Side-chain swaps in a minibinder against a DUF1573 domain-containing protein

The chemical problem at this site was to cover exposed nonpolar side chains while accommodating the charged and polar groups among them. The target, a DUF1573 domain-containing protein from Flavobacteriales, presented mostly loops, with proline, leucine and methionine close to acidic residues. The binder was a 91-residue minibinder with two helices. All structures and binding effects described here were computed, and none was tested experimentally.

Target sequence: MKNIFSALLLTVCLISFATAQEVVNGPAISIDKTVHDYGTITQGANGACEFIVTNTGTEPLLITRCKGSCGCTVPKCDKDPIMPGATSSISVKYDTKRIGPINKSVTITSNATNEPTKVIRIKGKVEAADLGAKSGVPVKQPSTGAPTNK

Starting binder sequence: DKEEEEEELLEEFLMLMRMEKRAMMKKMMRLMRTFALPVKEFKKSKKGKKKIKKFKKYMMKMMRKVMKQYLIKMRLMILAYKLMLFLIRLQ

A model of the two together, with the target as the first chain:
């Protein structure tokens, strides 16, 4: 008698498992990387990078907001729905006219149930153009950088 | 004895039914919220309007699927309950 009861309970559980095929309920956001490292780049270099967003959930993923931490970091997110299993790209462009370290973030807001707010980062360093270090063309005037001259 | 077993079975069954209904309602509410989202509020092109229509159609299909799956699961749970009740009464 108890064995029959247990067998029926197991049968019901197995039926429930057979009908439950979804791993993650709702929209789910996954990004190929959380940090993009430009390394060291010269002033004026291509400051664009790309993050690949995958909807690993079972419902359409909608990105409702993409905002950079500064005006120098401009994200572009596709506002179209990302279907389950599909991917989209987030383009991020940094203003490489700005010399110095890069340490900026982009906040991505979506209807994802796993991470409704996700932060990605860019890092690196922009160095001045190397006009006088290695050239067959004469450098007109190496400046000492003294603002008091002159 | 038997009456106590029947009461415990009914209570457990009703609890499981309520849990499944709540889970279905939660998922349905999420789908309805996504359906109502202002998905890219304006695409002036014919292509953008077609994408929105296709998306809304897909969302309606998903909501129907959730309801269908819930109803099937409820019928299976009711059948299992009836079978377990029959076995208790048989002993």

In the starting model, helix 1 of the binder formed salt bridges from Lys27 to target Glu22 and from Arg30 to target Glu59, while its Thr34 hydrogen-bonded to target Asn111. On helix 2, binder Lys51 paired with target Asp80, and binder Phe55, Tyr58, Met59 and Met62 gathered around target Pro60. Each design introduced swaps into the best binder so far, called the reference, and was compared with it.

After L37I, the predicted affinity for the target was higher. Binder Leu37, on helix 1, had rested against target Leu62 and Asn111. Isoleucine kept Leu62 and exchanged Asn111 for Thr64 as the binder shifted position. Branching closer to the backbone may have suited this surface better at the same size and hydrophobicity. This design became the reference.

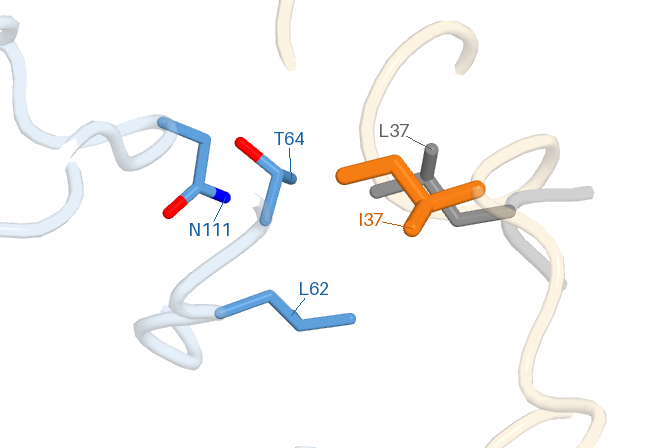
L37I near target Leu62, Thr64 and Asn111, with the old side chain in gray, the new one in orange and target residues in blue. Dashes in these pictures mark polar contacts in a single prediction; some don't hold up in repeat predictions, and the text doesn't count them.

A23L/L31T/L76F was a large predicted setback and was discarded. Binder Ala23 had made no regular contact, Leu31 had lain against target Glu59, and Leu76 on helix 2 against target Phe17. The variant could not be placed reliably on the target. Lost nonpolar surface at position 31 or added bulk at the other positions could have been responsible.

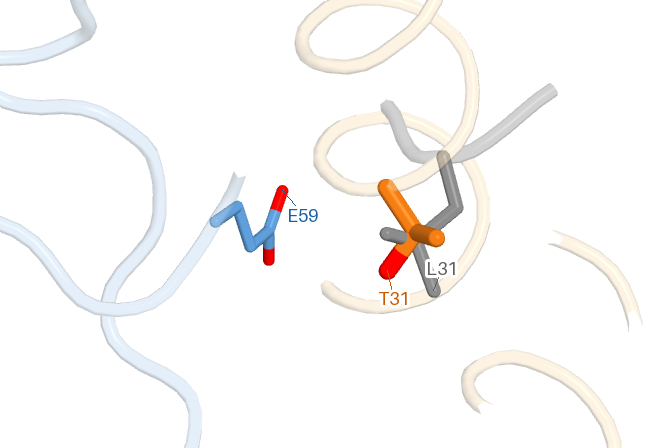
L31T near target Glu59, with the variant superimposed on the earlier design's pose.

The binder with M84H was expected to bind about as avidly as the reference. Binder Met84, late in helix 2, had touched target Ser6, whereas the more polar histidine found no lasting partner. That contact apparently contributed little, and the reference was unchanged.

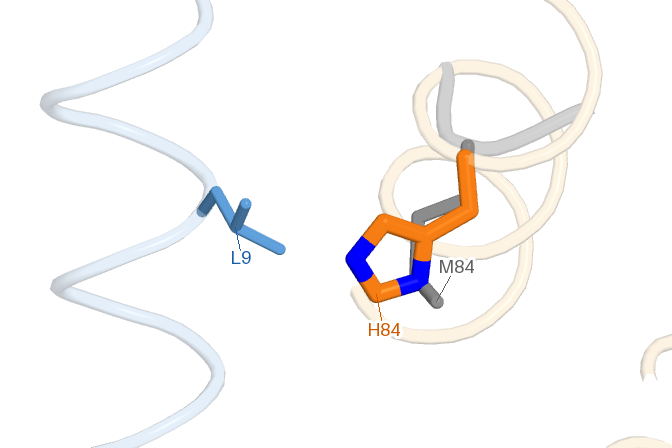
M84H near target Leu9, with the old binder superimposed on the new pose.

After K27E/E41Y/L76Y, the computed affinity was much lower, and the swaps were dropped. In the reference, binder Lys27 only grazed target Gln21 and Val24, Glu41 lay against target Lys79, and Leu76 against target Phe17. The variant had no dependable binding geometry, so the charge reversal could not be distinguished from the added aromatic rings as a cause.

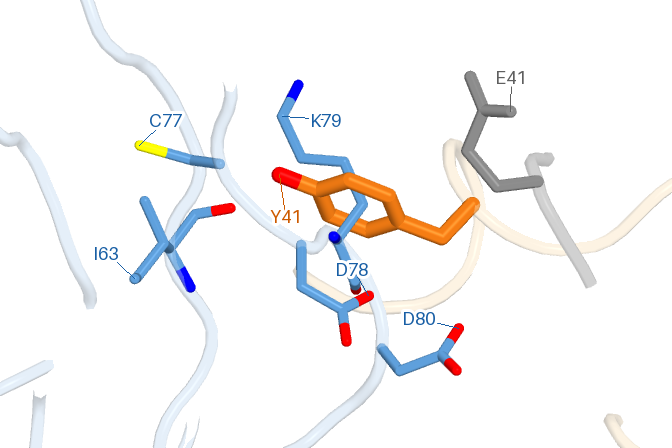
E41Y near target Ile63, Cys77, Asp78, Lys79 and Asp80, with the variant superimposed on the earlier design's pose.

M62R/K73Y, both on helix 2, amounted to a severe predicted setback and was not kept. Binder Met62 had covered target Glu59 and Pro60, while Lys73 had brushed target Phe17 and Gln21. Although arginine could in principle pair with Glu59, no convincing complex emerged. Replacing a nonpolar cover for the proline with a charged group was a plausible, but unisolated, cause.

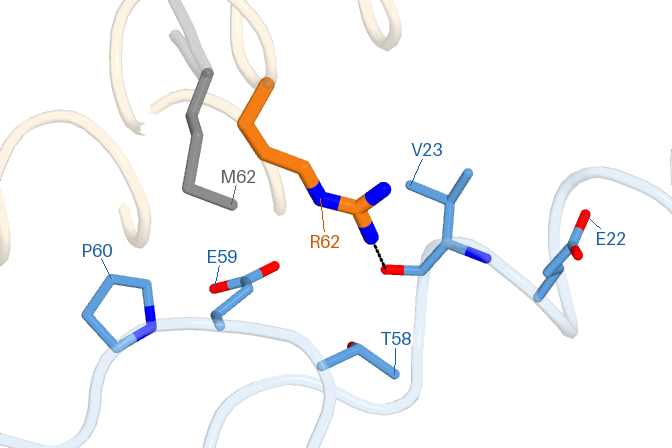
M62R near target Glu22, Val23, Thr58, Glu59 and Pro60.

The binder with F42Y/K51E/Y58W was predicted to bind far less avidly than the reference. Binder Phe42 had contacted target Asp80 and Pro81, Lys51 had formed a salt bridge with Asp80, and Tyr58 had leaned on target Pro60. The variant's position was uncertain. Glutamate at 51 would be expected to repel Asp80, though the enlarged aromatics may also have fitted poorly. The reference stood.

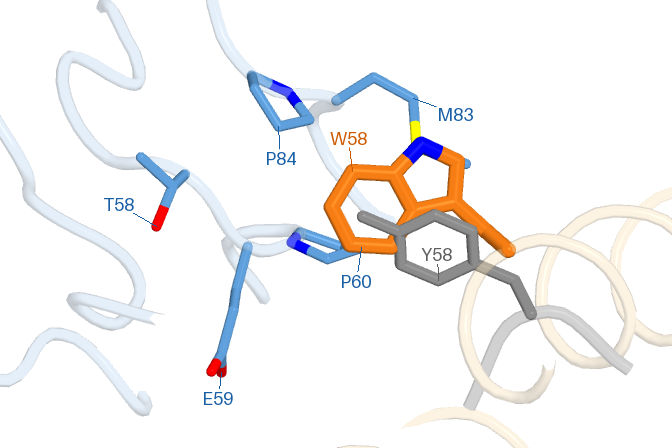
Y58W near target Thr58, Glu59, Pro60, Met83 and Pro84.

After K51E/M62N, the modeled affinity was again much lower, and no reliable placement was found. These swaps removed the binder's positive partner for target Asp80 and put a shorter, polar amide where methionine had covered target Glu59 and Pro60. Each altered a position changed in an earlier unfavorable design, but neither was tested alone. Both were discarded.

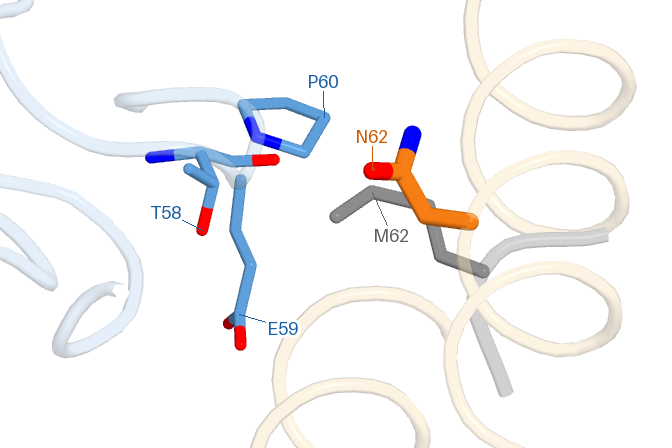
M62N near target Thr58, Glu59 and Pro60.

P38F/L79A was a predicted improvement and became the reference. Binder Pro38 had made no sustained contact, whereas phenylalanine reached target Leu62 and Pro81. Binder position 79 stayed off the interface with either residue. As the binder moved, its Thr34 gained target Leu62 and its Phe55 gained Met83, while its Ile37 lost Thr64, Phe42 lost Pro81 and Phe55 lost Leu62. Covering a nonpolar patch and removing a helix-disrupting proline were reasonable explanations, although a contribution from L79A could not be excluded.

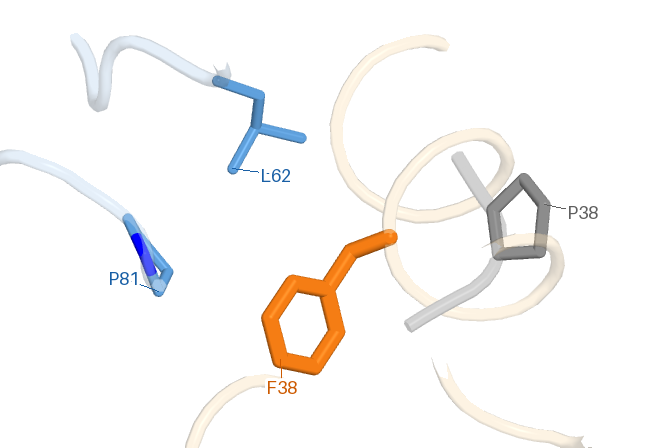
P38F near target Leu62 and Pro81.

The binder with F38Y was expected to bind roughly as avidly as the reference. Tyrosine met target Leu62 and Pro81 just as phenylalanine had, suggesting that the ring supplied the useful surface and the hydroxyl added little. Binder Phe38 was retained.

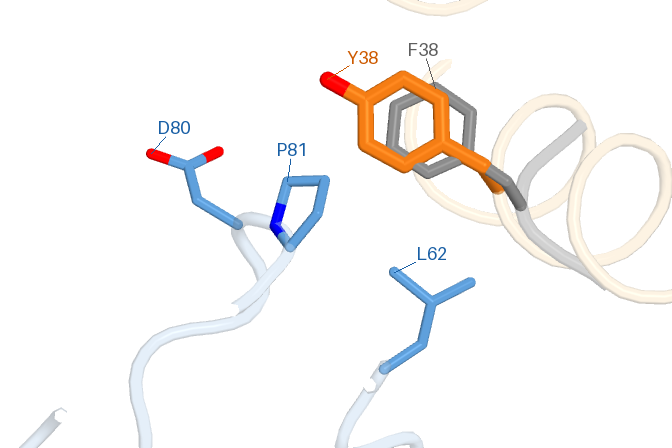
F38Y near target Leu62, Asp80 and Pro81.

After E5A/F55Y/K73R, the predicted affinity was far lower. Binder position 5 remained away from the target, Tyr55 preserved the contacts of phenylalanine with target Pro60, Pro81 and Met83, and position 73 traded a glancing contact with target Ser16 for one with Ala20. These contacts did not explain the loss. None of the swaps was kept.

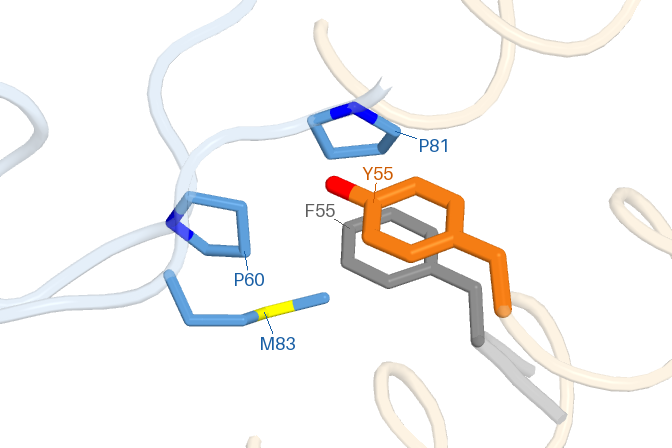
F55Y near target Pro60, Pro81 and Met83.

R30T/M84F was a major computed setback and was rejected. Binder Arg30 had lain along target Gly26 and Glu59, forming a salt bridge with the latter, and Met84 in this reference had contacted target Phe5, Leu8 and Leu9. The variant lacked a well-defined bound position. Threonine has neither the reach nor the charge of arginine, which made the lost salt bridge a likely, though unproven, factor.

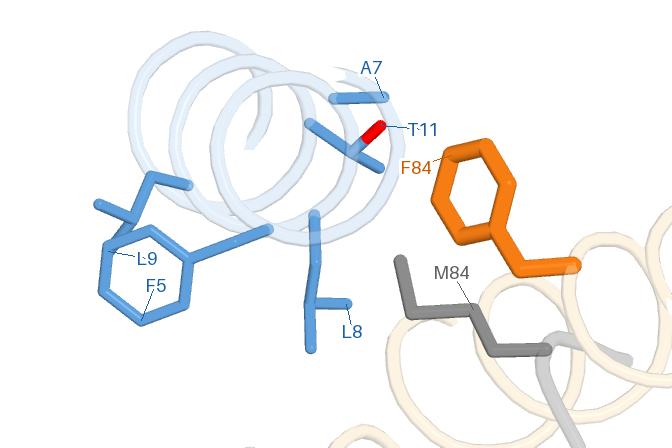
M84F near target Phe5, Ala7, Leu8, Leu9 and Thr11.

The binder with R30Y/M62S was predicted to bind much less avidly than the reference and could not be positioned with confidence. Binder Arg30 and Met62 had both engaged target Glu59. Tyrosine offered it no countercharge and serine little surface, so the pair probably weakened the same region from both helices. The reference was unchanged.

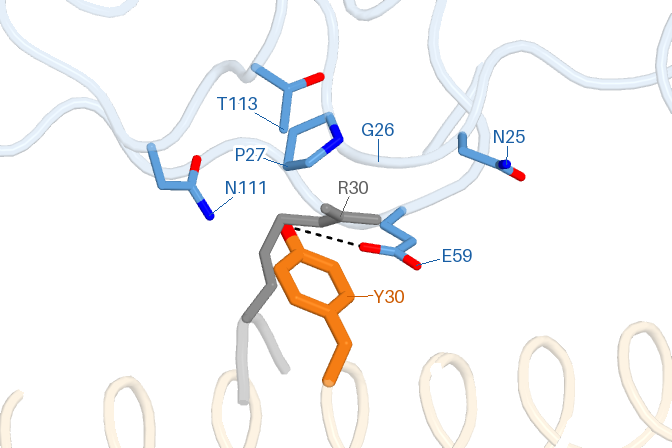
R30Y near target Asn25, Gly26, Pro27, Glu59, Asn111 and Thr113.

After E5R/T34R/M84I, the modeled affinity was much lower, and the design was set aside. Binder Glu5 had been outside the interface, Thr34 had touched target Leu62 and hydrogen-bonded to Asn111, and Met84 had met target Phe5, Leu8 and Leu9. No trustworthy complex resulted. Arginine may have been too long for the space threonine occupied, but the other swaps could also have mattered.

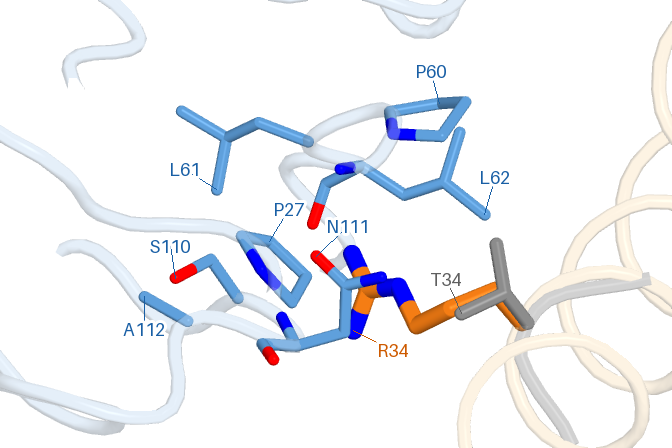
T34R near target Pro27, Pro60, Leu61, Leu62, Ser110, Asn111 and Ala112, with the variant superimposed on the earlier design's pose.

I88V was a neutral change in the predictions. Near the end of the binder's helix 2, neither isoleucine nor the smaller valine held a persistent contact with the target. The binder shifted without evident benefit, and Ile88 was retained.

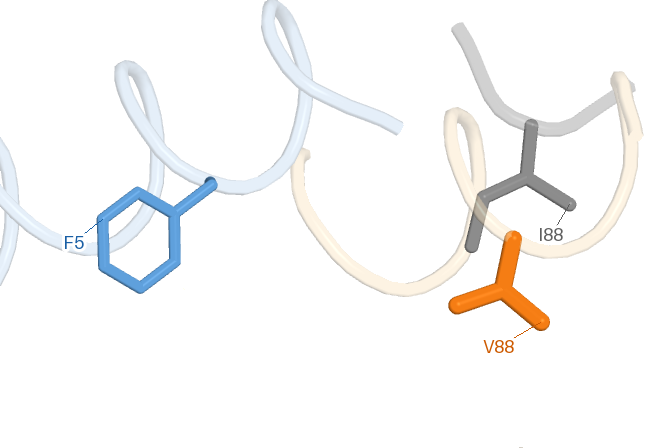
I88V near target Phe5.

The binder with L31I/E41M/F42H was expected to bind more avidly than the reference. On helix 1, Ile31 only skimmed target Glu59, where leucine had made fuller contact. Binder Met41 gave up the salt bridge of glutamate to target Lys79, but still lay against that lysine and also reached Thr64. Binder Phe42 had contacted target Lys79 and Asp80, whereas histidine touched Lys79 and hydrogen-bonded to its backbone, which a phenyl ring cannot do. This bond and the wider nonpolar contact may together have outweighed the lost ion pair. All three swaps entered the reference.

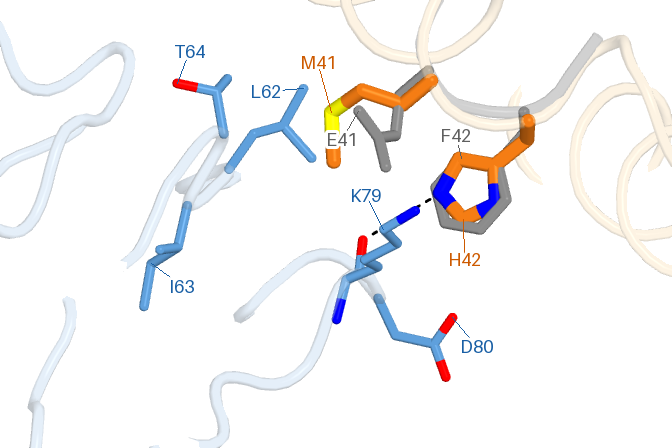
E41M and F42H near target Leu62, Ile63, Thr64, Lys79 and Asp80.

After L9R/I31K/H42W, the computed affinity was far lower. Binder position 9 remained off the interface, and Lys31 turned a marginal contact with target Glu59 into a salt bridge. Binder Trp42 still touched target Lys79 but lacked the backbone hydrogen bond. On helix 2, binder Phe55 lost target Met83, Met59 lost Pro60 and Met62 lost Glu59. The new ion pair apparently could not offset these losses, and the swaps were dropped.

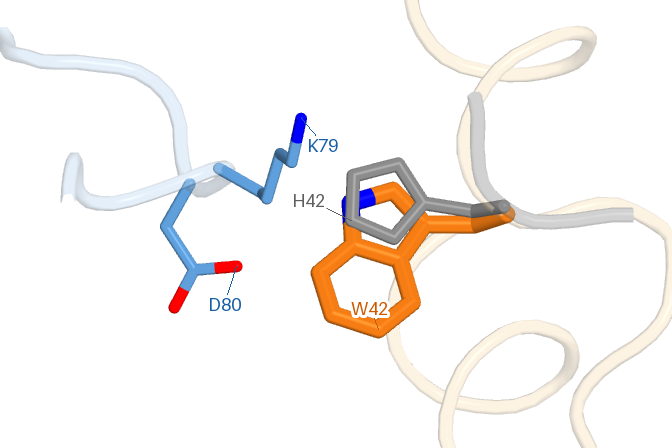
H42W near target Lys79 and Asp80.

E12Q/L83F/M84H was, by prediction, an essentially neutral change. Binder Gln12, unlike the glutamate it replaced, contacted target Phe5 and Leu8 and hydrogen-bonded to the Phe5 backbone. Binder position 83 stayed clear of the target, while His84 met target Ala7, Leu8 and Thr11 where methionine had just grazed Leu8. Extra contacts with this N-terminal segment thus seemed to bring little, and the reference was kept.

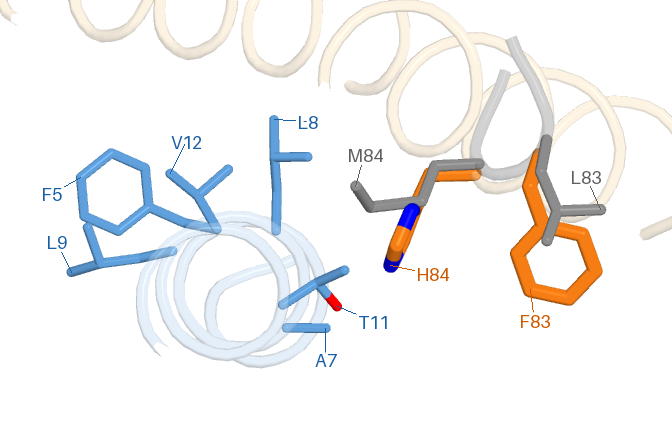
M84H and L83F near target Phe5, Ala7, Leu8, Leu9, Thr11 and Val12.

The best design overall carried L31I/L37I/P38F/E41M/F42H/L79A. It was predicted to bind far better than the starting binder, with a confidently modeled interface.

Final binder sequence: DKEEEEEELLEEFLMLMRMEKRAMMKKMMRIMRTFAIFVKMHKKSKKGKKKIKKFKKYMMKMMRKVMKQYLIKMRLMIAAYKLMLFLIRLQ

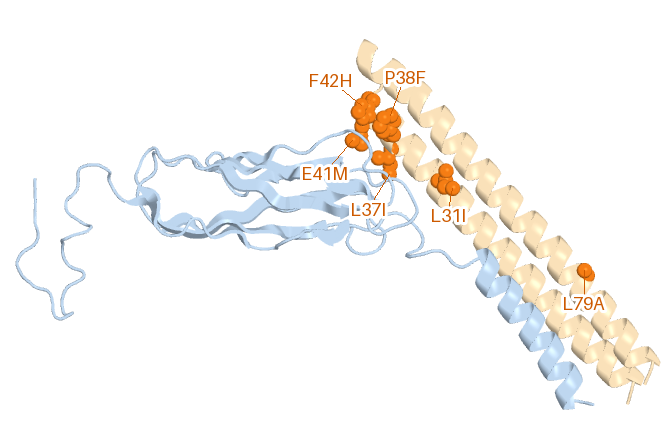
The final complex, with the target in pale blue, the binder in pale orange and side chains that differ from the start as orange spheres.

The predictions favored nonpolar coverage of target Pro60, Leu62, Pro81 and Met83. On the binder's helix 1, this meant isoleucine at 37 and an aromatic ring at 38, either phenylalanine or tyrosine. On helix 2, Phe55, Tyr58, Met59 and Met62 surrounded target Pro60. Beside target Lys79, the favored combination included a flexible nonpolar methionine at binder position 41 and a hydrogen-bonding histidine at 42. The best model also kept positive binder residues facing the target's acids, Arg30 at Glu59 and Lys51 at Asp80, and the small, polar Thr34 at Asn111.

The predictions argued against designs that removed the charge at binder position 30, reversed it at 51, made 62 polar or charged, enlarged 34 or 42, or placed an aromatic at 76, where leucine finally rested on target Ile15. These cautions all came from combined swaps, so individual blame remained uncertain. Gaining or losing contacts with the target's extreme N-terminal segment made little predicted difference, and the favored chemistry lay mainly around its loops.